Scientist: A histidine stands on a helix of the DUF7041 domain-containing protein from Araneus ventricosus, in the middle of the site covered by a 69-residue minibinder.

The target sequence is MPNSADIRLSESSNSSADVSAVAIKTPAFWSDKPELWFAQLESQFALGNIPVDSTKFHYVIATLNSDDLTCVSDLVLNPFQTDSYNSLKTRLIAQNADSESVRLRKLLSGMELGDKKPSTLLYAMKSLASDGISPELLKSLWMQRLPIQIQQILSVSGDNLQALSKMADSIFEIS

The starting binder is SLSPEEKERKIEELRRLAEEAPNELLRRLFLLPIEALKEGDGEEIIDFVIEKFKEYDEEFKEEEERAAQ

A model of the two together, with the target as the first chain:
């Protein structure tokens, strides 16, 4: 059972007024779920009473990794705009539409059958893929992880993916 | 909130970091918070922002040093 890394916390409250003392506590930018990340961040900006555009801009920049910073560097290098936060938000959401290709690489490189059933692997792959890849691509990636004998049997079937996963389980169990 | 002396020290720190920055991107990053601080905004997040921008600065400087070898 892993211990939390938060064993040393500092408490900086000696004020009775909590309205202006609410600290922004947000995780680093979530490139795989940028809309959810901005939704929670904007809720924190409202609670912390941070309405100013440039402050939001600086904060978001500070949450990025170096790769994401490089991708939005033109927004920092251009003259100031009246809507810099929304420009940055729009760019980061659009830029991370390529999260499908990142998730695809994870599906290709990080998912192994091991001692799992084929249907269990398929469920894990569906969870990682969310709605970001086509069912045909998901099927192809999943089948590539199965023993070649199972792949060959499944490739001649016209069944849907759910039926194929059950068939794969049956073949896997008797092999 | 920051005292006037603390605010001025942070503005001076940001200007120094910008002057020593390895490239134009970092220079602009260090200068951007100054305007907000002068208007009294963003004081509650400024330490976080400065720390993260210093991390970028270190990464870019290390990369330049490796490329120069």
């Amino acid at each position: 059972m892993p211990n939390s890394a938060d064993i040393r916390l500092s408490e900086s409250s000696n004020s009775s007024a909590d309205v202006s003392a609410v600290a922004i506590k947000t995780p680093a930018f979530w490139s795989d779920k940028p809309e959810l990340w901005f939704a929670q961040l904007e809720s924190q900006f409202a609670l912390g009473n941070i309405p100013v555009d440039s402050t939001k801009f600086h904060y978001v920049i500070a949450t990025l990794n170096s790769d994401d910073l490089t991708c939005v560097s033109d927004l920092v290098l251009n003259p100031f705009q009246t809507d810099s936060y929304n420009s940055l938000k729009t760019r980061l959401i659009a830029q991370n539409a390529d999260s499908e290709s990142v998730r695809l690489r994870k599906l290709l490189s990080g998912m192994e059958l091991g001692d799992k059933k084929p249907s269990t692997l398929l469920y894990a792959m569906k969870s990682l893929a969310s709605d970001g890849i086509s069912p045909e691509l998901l099927k192809s990636l999943w089948m590539q992880r199965l023993p070649i004998q199972i792949q060959q049997i499944l490739s001649v079937s016209g069944d849907n993916l759910q039926a194929l996963s059950k068939m794969a389980d049956s073949i896997f169990e008797i092999s | 909130s920051l005292s006037p002396e603390e605010k001025e020290r942070k503005i001076e720190e940001l200007r120094r970091l910008a002057e020593e920055a390895p490239n134009e991107l970092l220079r602009r990053l260090f200068l951007l918070p100054i305007e907000a601080l002068k208007e009294g905004d963003g004081e509650e997040i400024i330490d976080f922002v400065i720390e993260k921008f210093k991390e970028y600065d270190e990464e870019f400087k290390e990369e330049e040093e490796r490329a120069a070898q």

How do they fit together?

Colleague: That residue is target His58, and binder Leu32, Pro33 and Val49 gather around it. The binder meets the target with its second and third helices and the loop between them. All the structures and outcomes here are computed predictions, and none has been confirmed by experiment.

Scientist: What does p.Leu29Ala + p.Glu63Arg do to the binder?

Colleague: Predicted affinity falls sharply. Binder Leu29, in the second helix, rests against target Leu69 and Val76, while binder Glu63 has no steady partner. The edited binder has no reliable placement. Alanine probably leaves that hydrophobic patch poorly covered, though this design cannot separate the edits.

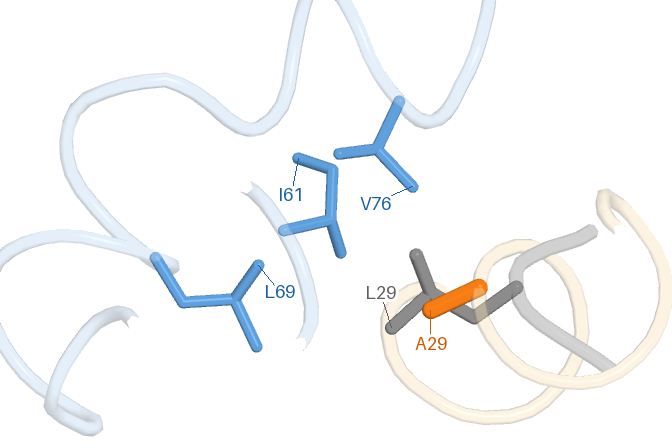
Edit p.Leu29Ala, with the old side chain gray, the new one orange, and target Ile61, Leu69 and Val76 blue. Each close-up shows one of several predicted models, with close polar atoms joined by dashes; only those that persist from model to model count as bonds in the text.

Scientist: How about p.Asp41Ser + p.Val49Phe?

Colleague: The modelled interaction gets much weaker. Binder Asp41, in the loop, touches target Val52 and hydrogen-bonds to target Thr55, and binder Val49 meets target His58. Serine may be too short, or phenylalanine too bulky, but the new arrangement is too uncertain to tell.

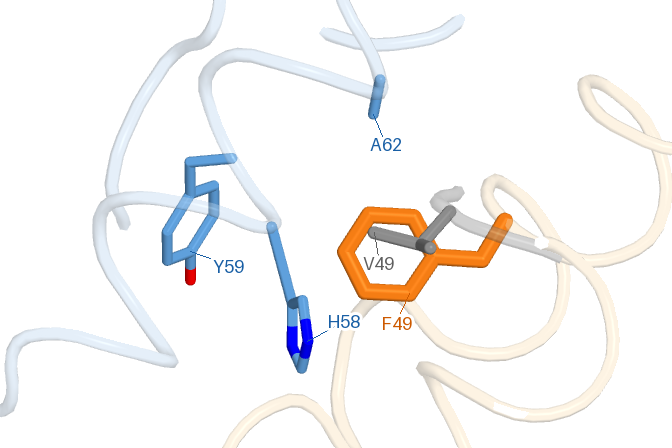
Edit p.Val49Phe beside target His58, Tyr59 and Ala62.

Scientist: And p.Tyr56Leu, in the third helix?

Colleague: This design is predicted to bind far more weakly. Binder Tyr56 hydrogen-bonds to the backbone of target Ile61 and Leu64 and lies against target Leu64 and Leu69. With leucine, no dependable complex emerges. Leucine is hydrophobic but lacks the ring and hydroxyl, so the site seems to need more than a greasy side chain.

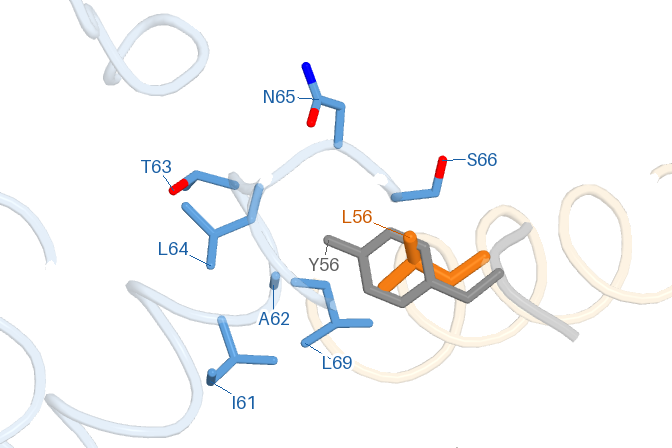
Edit p.Tyr56Leu among target Ile61, Leu64 and Leu69.

Scientist: What happens with p.Leu32Gln + p.Tyr56Asn?

Colleague: Predicted affinity falls a long way. Binder Leu32 normally leans on target Phe57 and His58, with a backbone hydrogen bond to the histidine. The new contacts are unresolved. Asparagine is polar but probably too short to replace the tyrosine, and the glutamine's share of the loss is unknown.

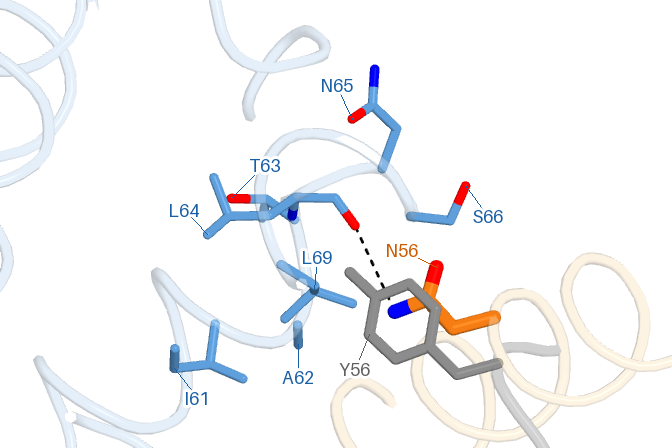
Edit p.Tyr56Asn near target Ile61, Leu64 and Leu69.

Scientist: What about p.Arg28Lys + p.Ala36Ser, both in the second helix?

Colleague: Predicted affinity rises, and both edits are carried forward. Binder Lys28 sits against target Leu77, as the arginine does. Binder Ala36 only grazes target Ser54 and Thr55, whereas serine hydrogen-bonds to that Ser54. A small hydroxyl finding a polar partner is a plausible reason, although neither edit is tested alone.

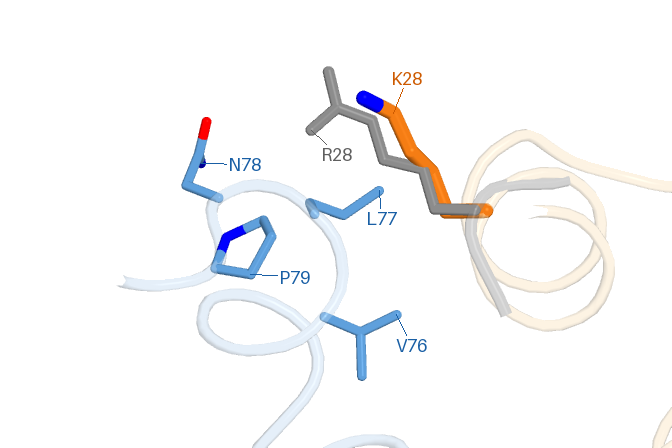
Edit p.Arg28Lys beside target Val76, Leu77, Asn78 and Pro79.

Scientist: On that background, what does p.Glu24Lys + p.Glu63Arg do?

Colleague: The modelled interaction gets stronger, making this the best design so far. Binder Glu24 rests on target Leu77, which the new lysine hardly reaches, while binder Lys28 gains contact with target Pro79. Binder Arg63 finds no lasting partner. The contacts don't clearly explain the gain, though the shift toward positive charge might contribute. Since Arg63 is tolerated here, p.Leu29Ala looks the likelier cause of the earlier loss.

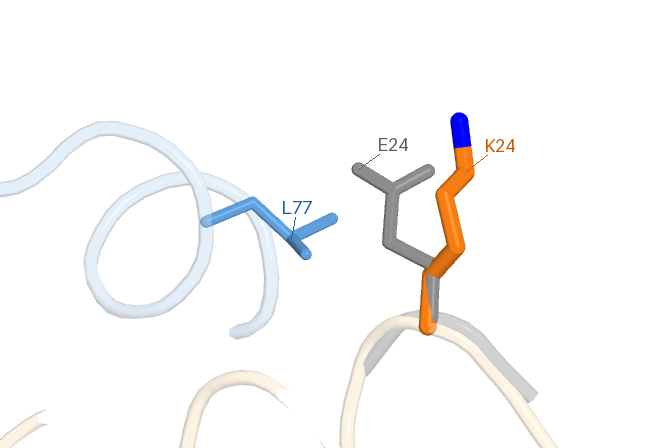
Edit p.Glu24Lys next to target Leu77.

Scientist: How does p.Leu25Val + p.Ser36Leu fare?

Colleague: It is predicted to bind much more weakly. Binder Leu25 covers target Leu69, Ser73 and Val76, and the shorter valine trades target Leu69 for Leu77. Binder Leu36 touches target Ser54, Thr55 and His58 but gives up the serine's hydrogen bond. The backbone bond from binder Gly42 to target Thr55 also disappears. Either lost hydrophobic reach or crowding near the loop could be responsible.

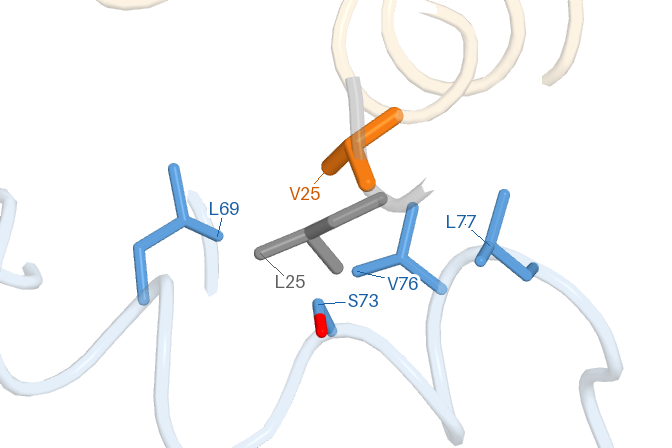
Edit p.Leu25Val facing target Leu69, Ser73, Val76 and Leu77.

Scientist: And p.Phe48Ile + p.Tyr56Lys?

Colleague: Predicted affinity falls steeply. Binder Phe48, in the third helix, spans target Tyr59, Ala62 and Thr63, while isoleucine merely brushes target Thr26 and Tyr59. Binder Lys56 hydrogen-bonds to the backbone of target Ala62 and Leu64 and touches target Ala62 and Leu69, but the bond to target Ile61 is gone. A flexible, charged chain may be a poor substitute for a rigid ring, though both edits could cost something.

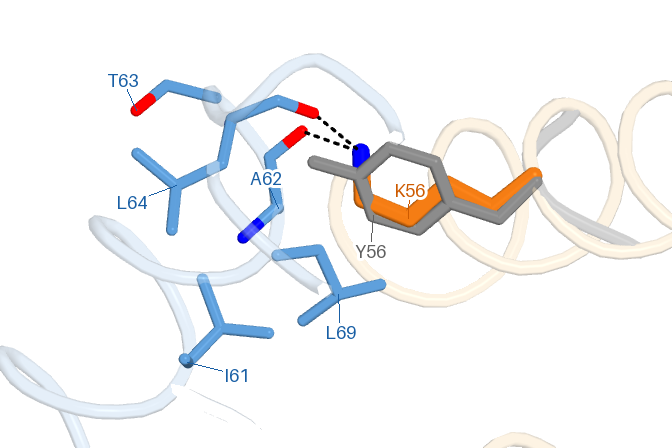
Edit p.Tyr56Lys near target Ile61, Ala62, Leu64 and Leu69, with the old binder laid onto the new pose.

Scientist: What comes of p.Pro33Met + p.Tyr56Phe?

Colleague: The modelled interaction gets far weaker, and the binder's position becomes uncertain. Phenylalanine keeps the ring but lacks the hydroxyl that bonds to the target backbone. Methionine puts a long chain where compact binder Pro33 meets target His58. Either could hurt, so this doesn't isolate the hydroxyl.

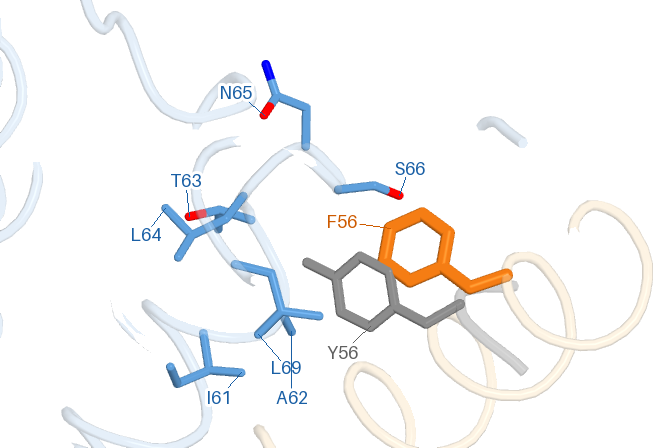
Edit p.Tyr56Phe near target Ile61, Leu64 and Leu69, with the variant laid onto the earlier design's pose.

Scientist: What about p.Leu32Ser + p.Phe48Leu?

Colleague: Predicted affinity is about unchanged, and the edits are not kept. Binder Ser32 still touches target His58 and adds a hydrogen bond to it. Binder Leu48 holds on to target Tyr59 but lets go of Ala62 and Thr63. Elsewhere, binder Glu44 picks up target Ala21, and binder Leu29 loses target Leu69. Both positions may be tolerant, or a gain may offset a loss.

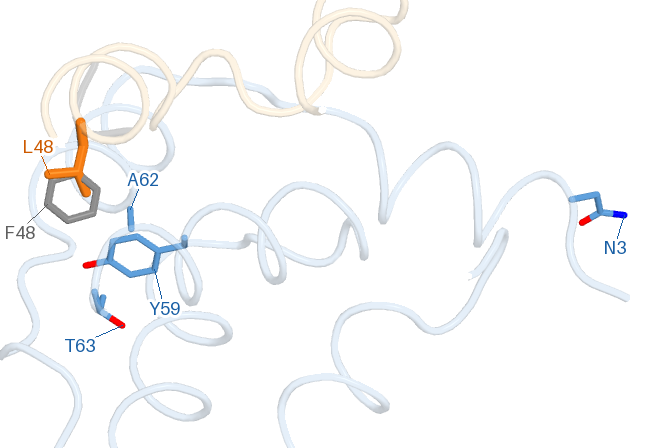
Edit p.Phe48Leu beside target Tyr59, Ala62 and Thr63.

Scientist: How does p.Glu44Tyr + p.Lys52Phe compare?

Colleague: It is predicted to bind far more weakly than the best design so far. Binder Glu44, in the loop, lies against target Ile50, and binder Lys52, in the third helix, against target Ala62. No trustworthy arrangement remains after the edits. Bulky rings may fit poorly where flexible, charged chains sit, but that is conjecture.

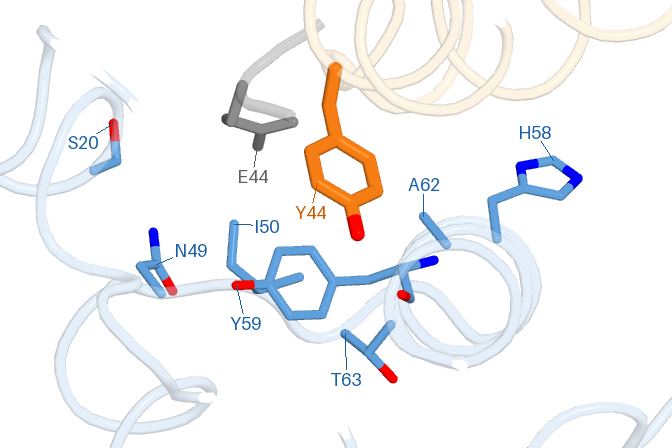
Edit p.Glu44Tyr with target Ser20, Asn49, Ile50 and Tyr59, the variant laid onto the earlier design's pose.

Scientist: And p.Phe48Leu + p.Tyr56Trp?

Colleague: Predicted affinity falls heavily, leaving no credible bound structure. Binder Leu48 is tolerated alongside Ser32, so suspicion rests mainly on the tryptophan. Its larger ring system has a differently placed hydrogen-bond donor, which may not reach the backbone of target Ile61 and Leu64 as tyrosine's hydroxyl does.

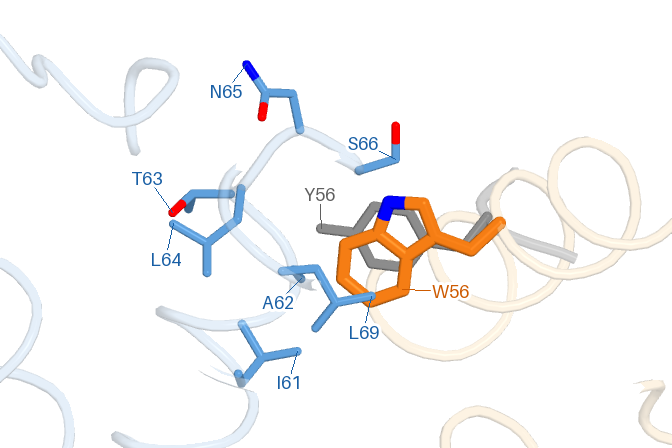
Edit p.Tyr56Trp among target Ile61, Leu64 and Leu69.

Scientist: What does p.Glu59Arg do?

Colleague: The modelled interaction gets much weaker from this edit alone. Binder Glu59, a helical turn beyond Tyr56, hydrogen-bonds to target Ser66, and with arginine the binder cannot be placed reliably. A carboxylate accepts hydrogen bonds, whereas arginine is a longer, positively charged donor, so this spot probably calls for an acceptor.

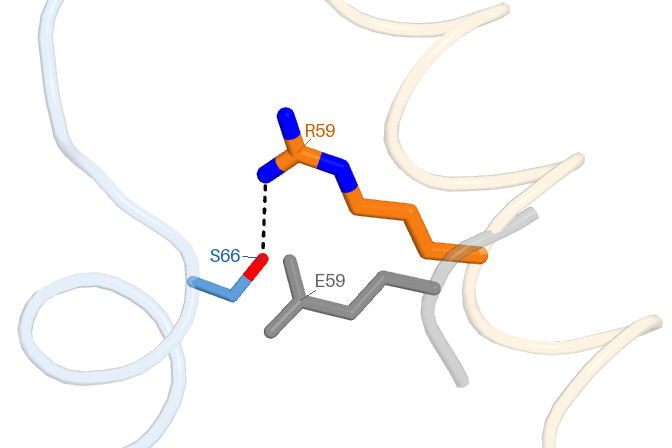
Edit p.Glu59Arg next to target Ser66.

Scientist: Back in the second helix, what about p.Leu25Asp?

Colleague: There is a large fall in predicted affinity. The aspartate abandons target Leu69, Ser73 and Val76 and touches Leu77 instead. Binder Leu29 also loses target Leu69. Binder Lys28 exchanges its packing against target Val76 and Pro79 for hydrogen bonds to target Asn78 and the Leu77 backbone, and binder Ile45 gains target His58. A charge appears to unsettle the hydrophobic patch, and the new contacts seem not to compensate.

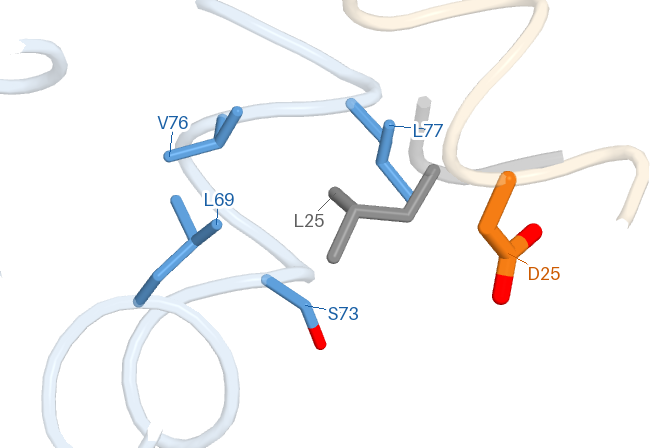
Edit p.Leu25Asp facing target Leu69, Ser73, Val76 and Leu77.

Scientist: What happens with p.Pro33Met + p.Val49Phe?

Colleague: This design is predicted to bind much more weakly, with no clear docking position. Both edits enlarge binder residues that touch target His58, so crowding around the histidine is a reasonable guess. Each also appears in an earlier design with a large loss, but never alone.

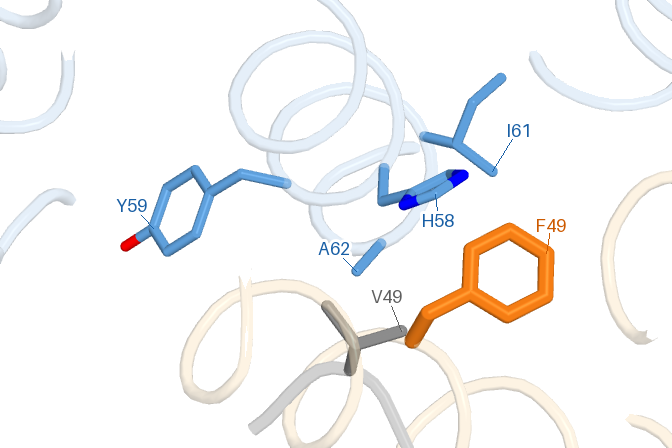
Edit p.Val49Phe near target His58, Tyr59, Ile61 and Ala62, with the variant laid onto the earlier design's pose.

Scientist: How about p.Glu44Asp + p.Lys52Met?

Colleague: The modelled interaction gets far weaker. The shorter binder Asp44 leaves target Ile50 and only skims target Ser20 and Gly48. Binder Met52 keeps the lysine's contact with target Ala62, while binder Tyr56 stops packing against target Leu64. These modest shifts don't fully account for so large a loss.

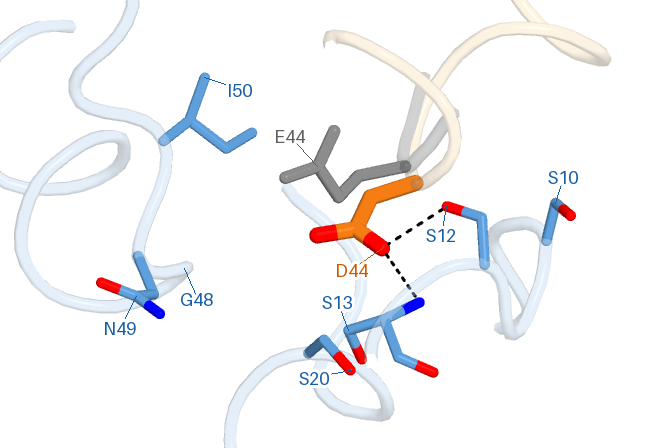
Edit p.Glu44Asp near target Ser20, Gly48 and Ile50.

Scientist: And p.Ile45Thr, in the loop?

Colleague: It is predicted to bind more tightly, and the edit is kept. Binder Ile45 touches target Thr55 and Tyr59, while threonine touches only the tyrosine. A smaller, more polar residue may sit more comfortably in this loop, but no new contact explains the improvement.

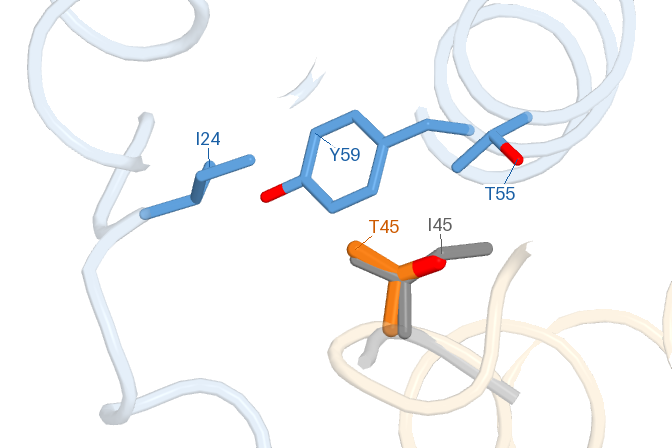
Edit p.Ile45Thr beside target Ile24, Thr55 and Tyr59.

Scientist: Which design is best overall?

Colleague: The one carrying p.Glu24Lys + p.Arg28Lys + p.Ala36Ser + p.Ile45Thr + p.Glu63Arg. It is predicted to bind far more tightly than the starting binder, and its interface is modelled with confidence.

Its sequence is SLSPEEKERKIEELRRLAEEAPNKLLRKLFLLPIESLKEGDGEETIDFVIEKFKEYDEEFKEREERAAQ

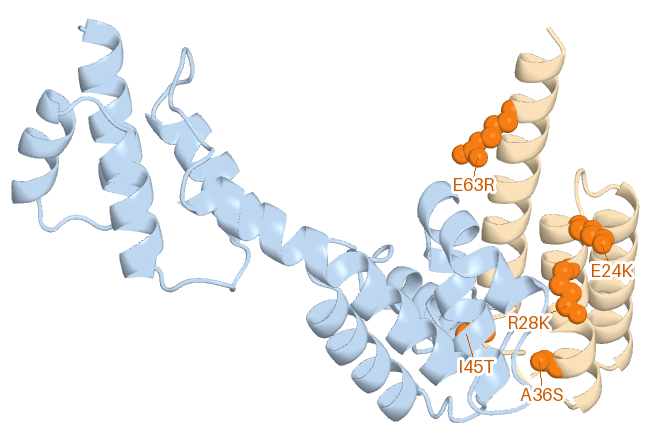
The whole final complex, with the target pale blue, the binder pale orange, and side chains that differ from the start as orange spheres.

Scientist: So what does this target want from a binder?

Colleague: The predictions favor tyrosine at binder position 56, combining packing with hydrogen bonds to the backbone of target Ile61 and Leu64. They also favor glutamate at binder position 59 for target Ser66, and leucine at binder position 25 over target Leu69 and Val76. Single edits support those choices, along with threonine at binder position 45 against target Tyr59.

Paired edits give softer support for binder Leu29 on the hydrophobic patch, Lys28 beside it, a small polar Ser36 facing target Ser54, and compact binder Pro33 and Val49 around target His58. Binder Lys24 and Arg63 accompany a predicted gain with little direct contact, and binder positions 32 and 48 accept serine and leucine together.

The predictions argue against replacing binder Tyr56, reversing the charge of binder Glu59, or putting aspartate on the hydrophobic patch. Less firmly, they discourage shortening the binder's leucines there, changing binder Glu44 and Lys52 together, and adding bulk around the target's histidine.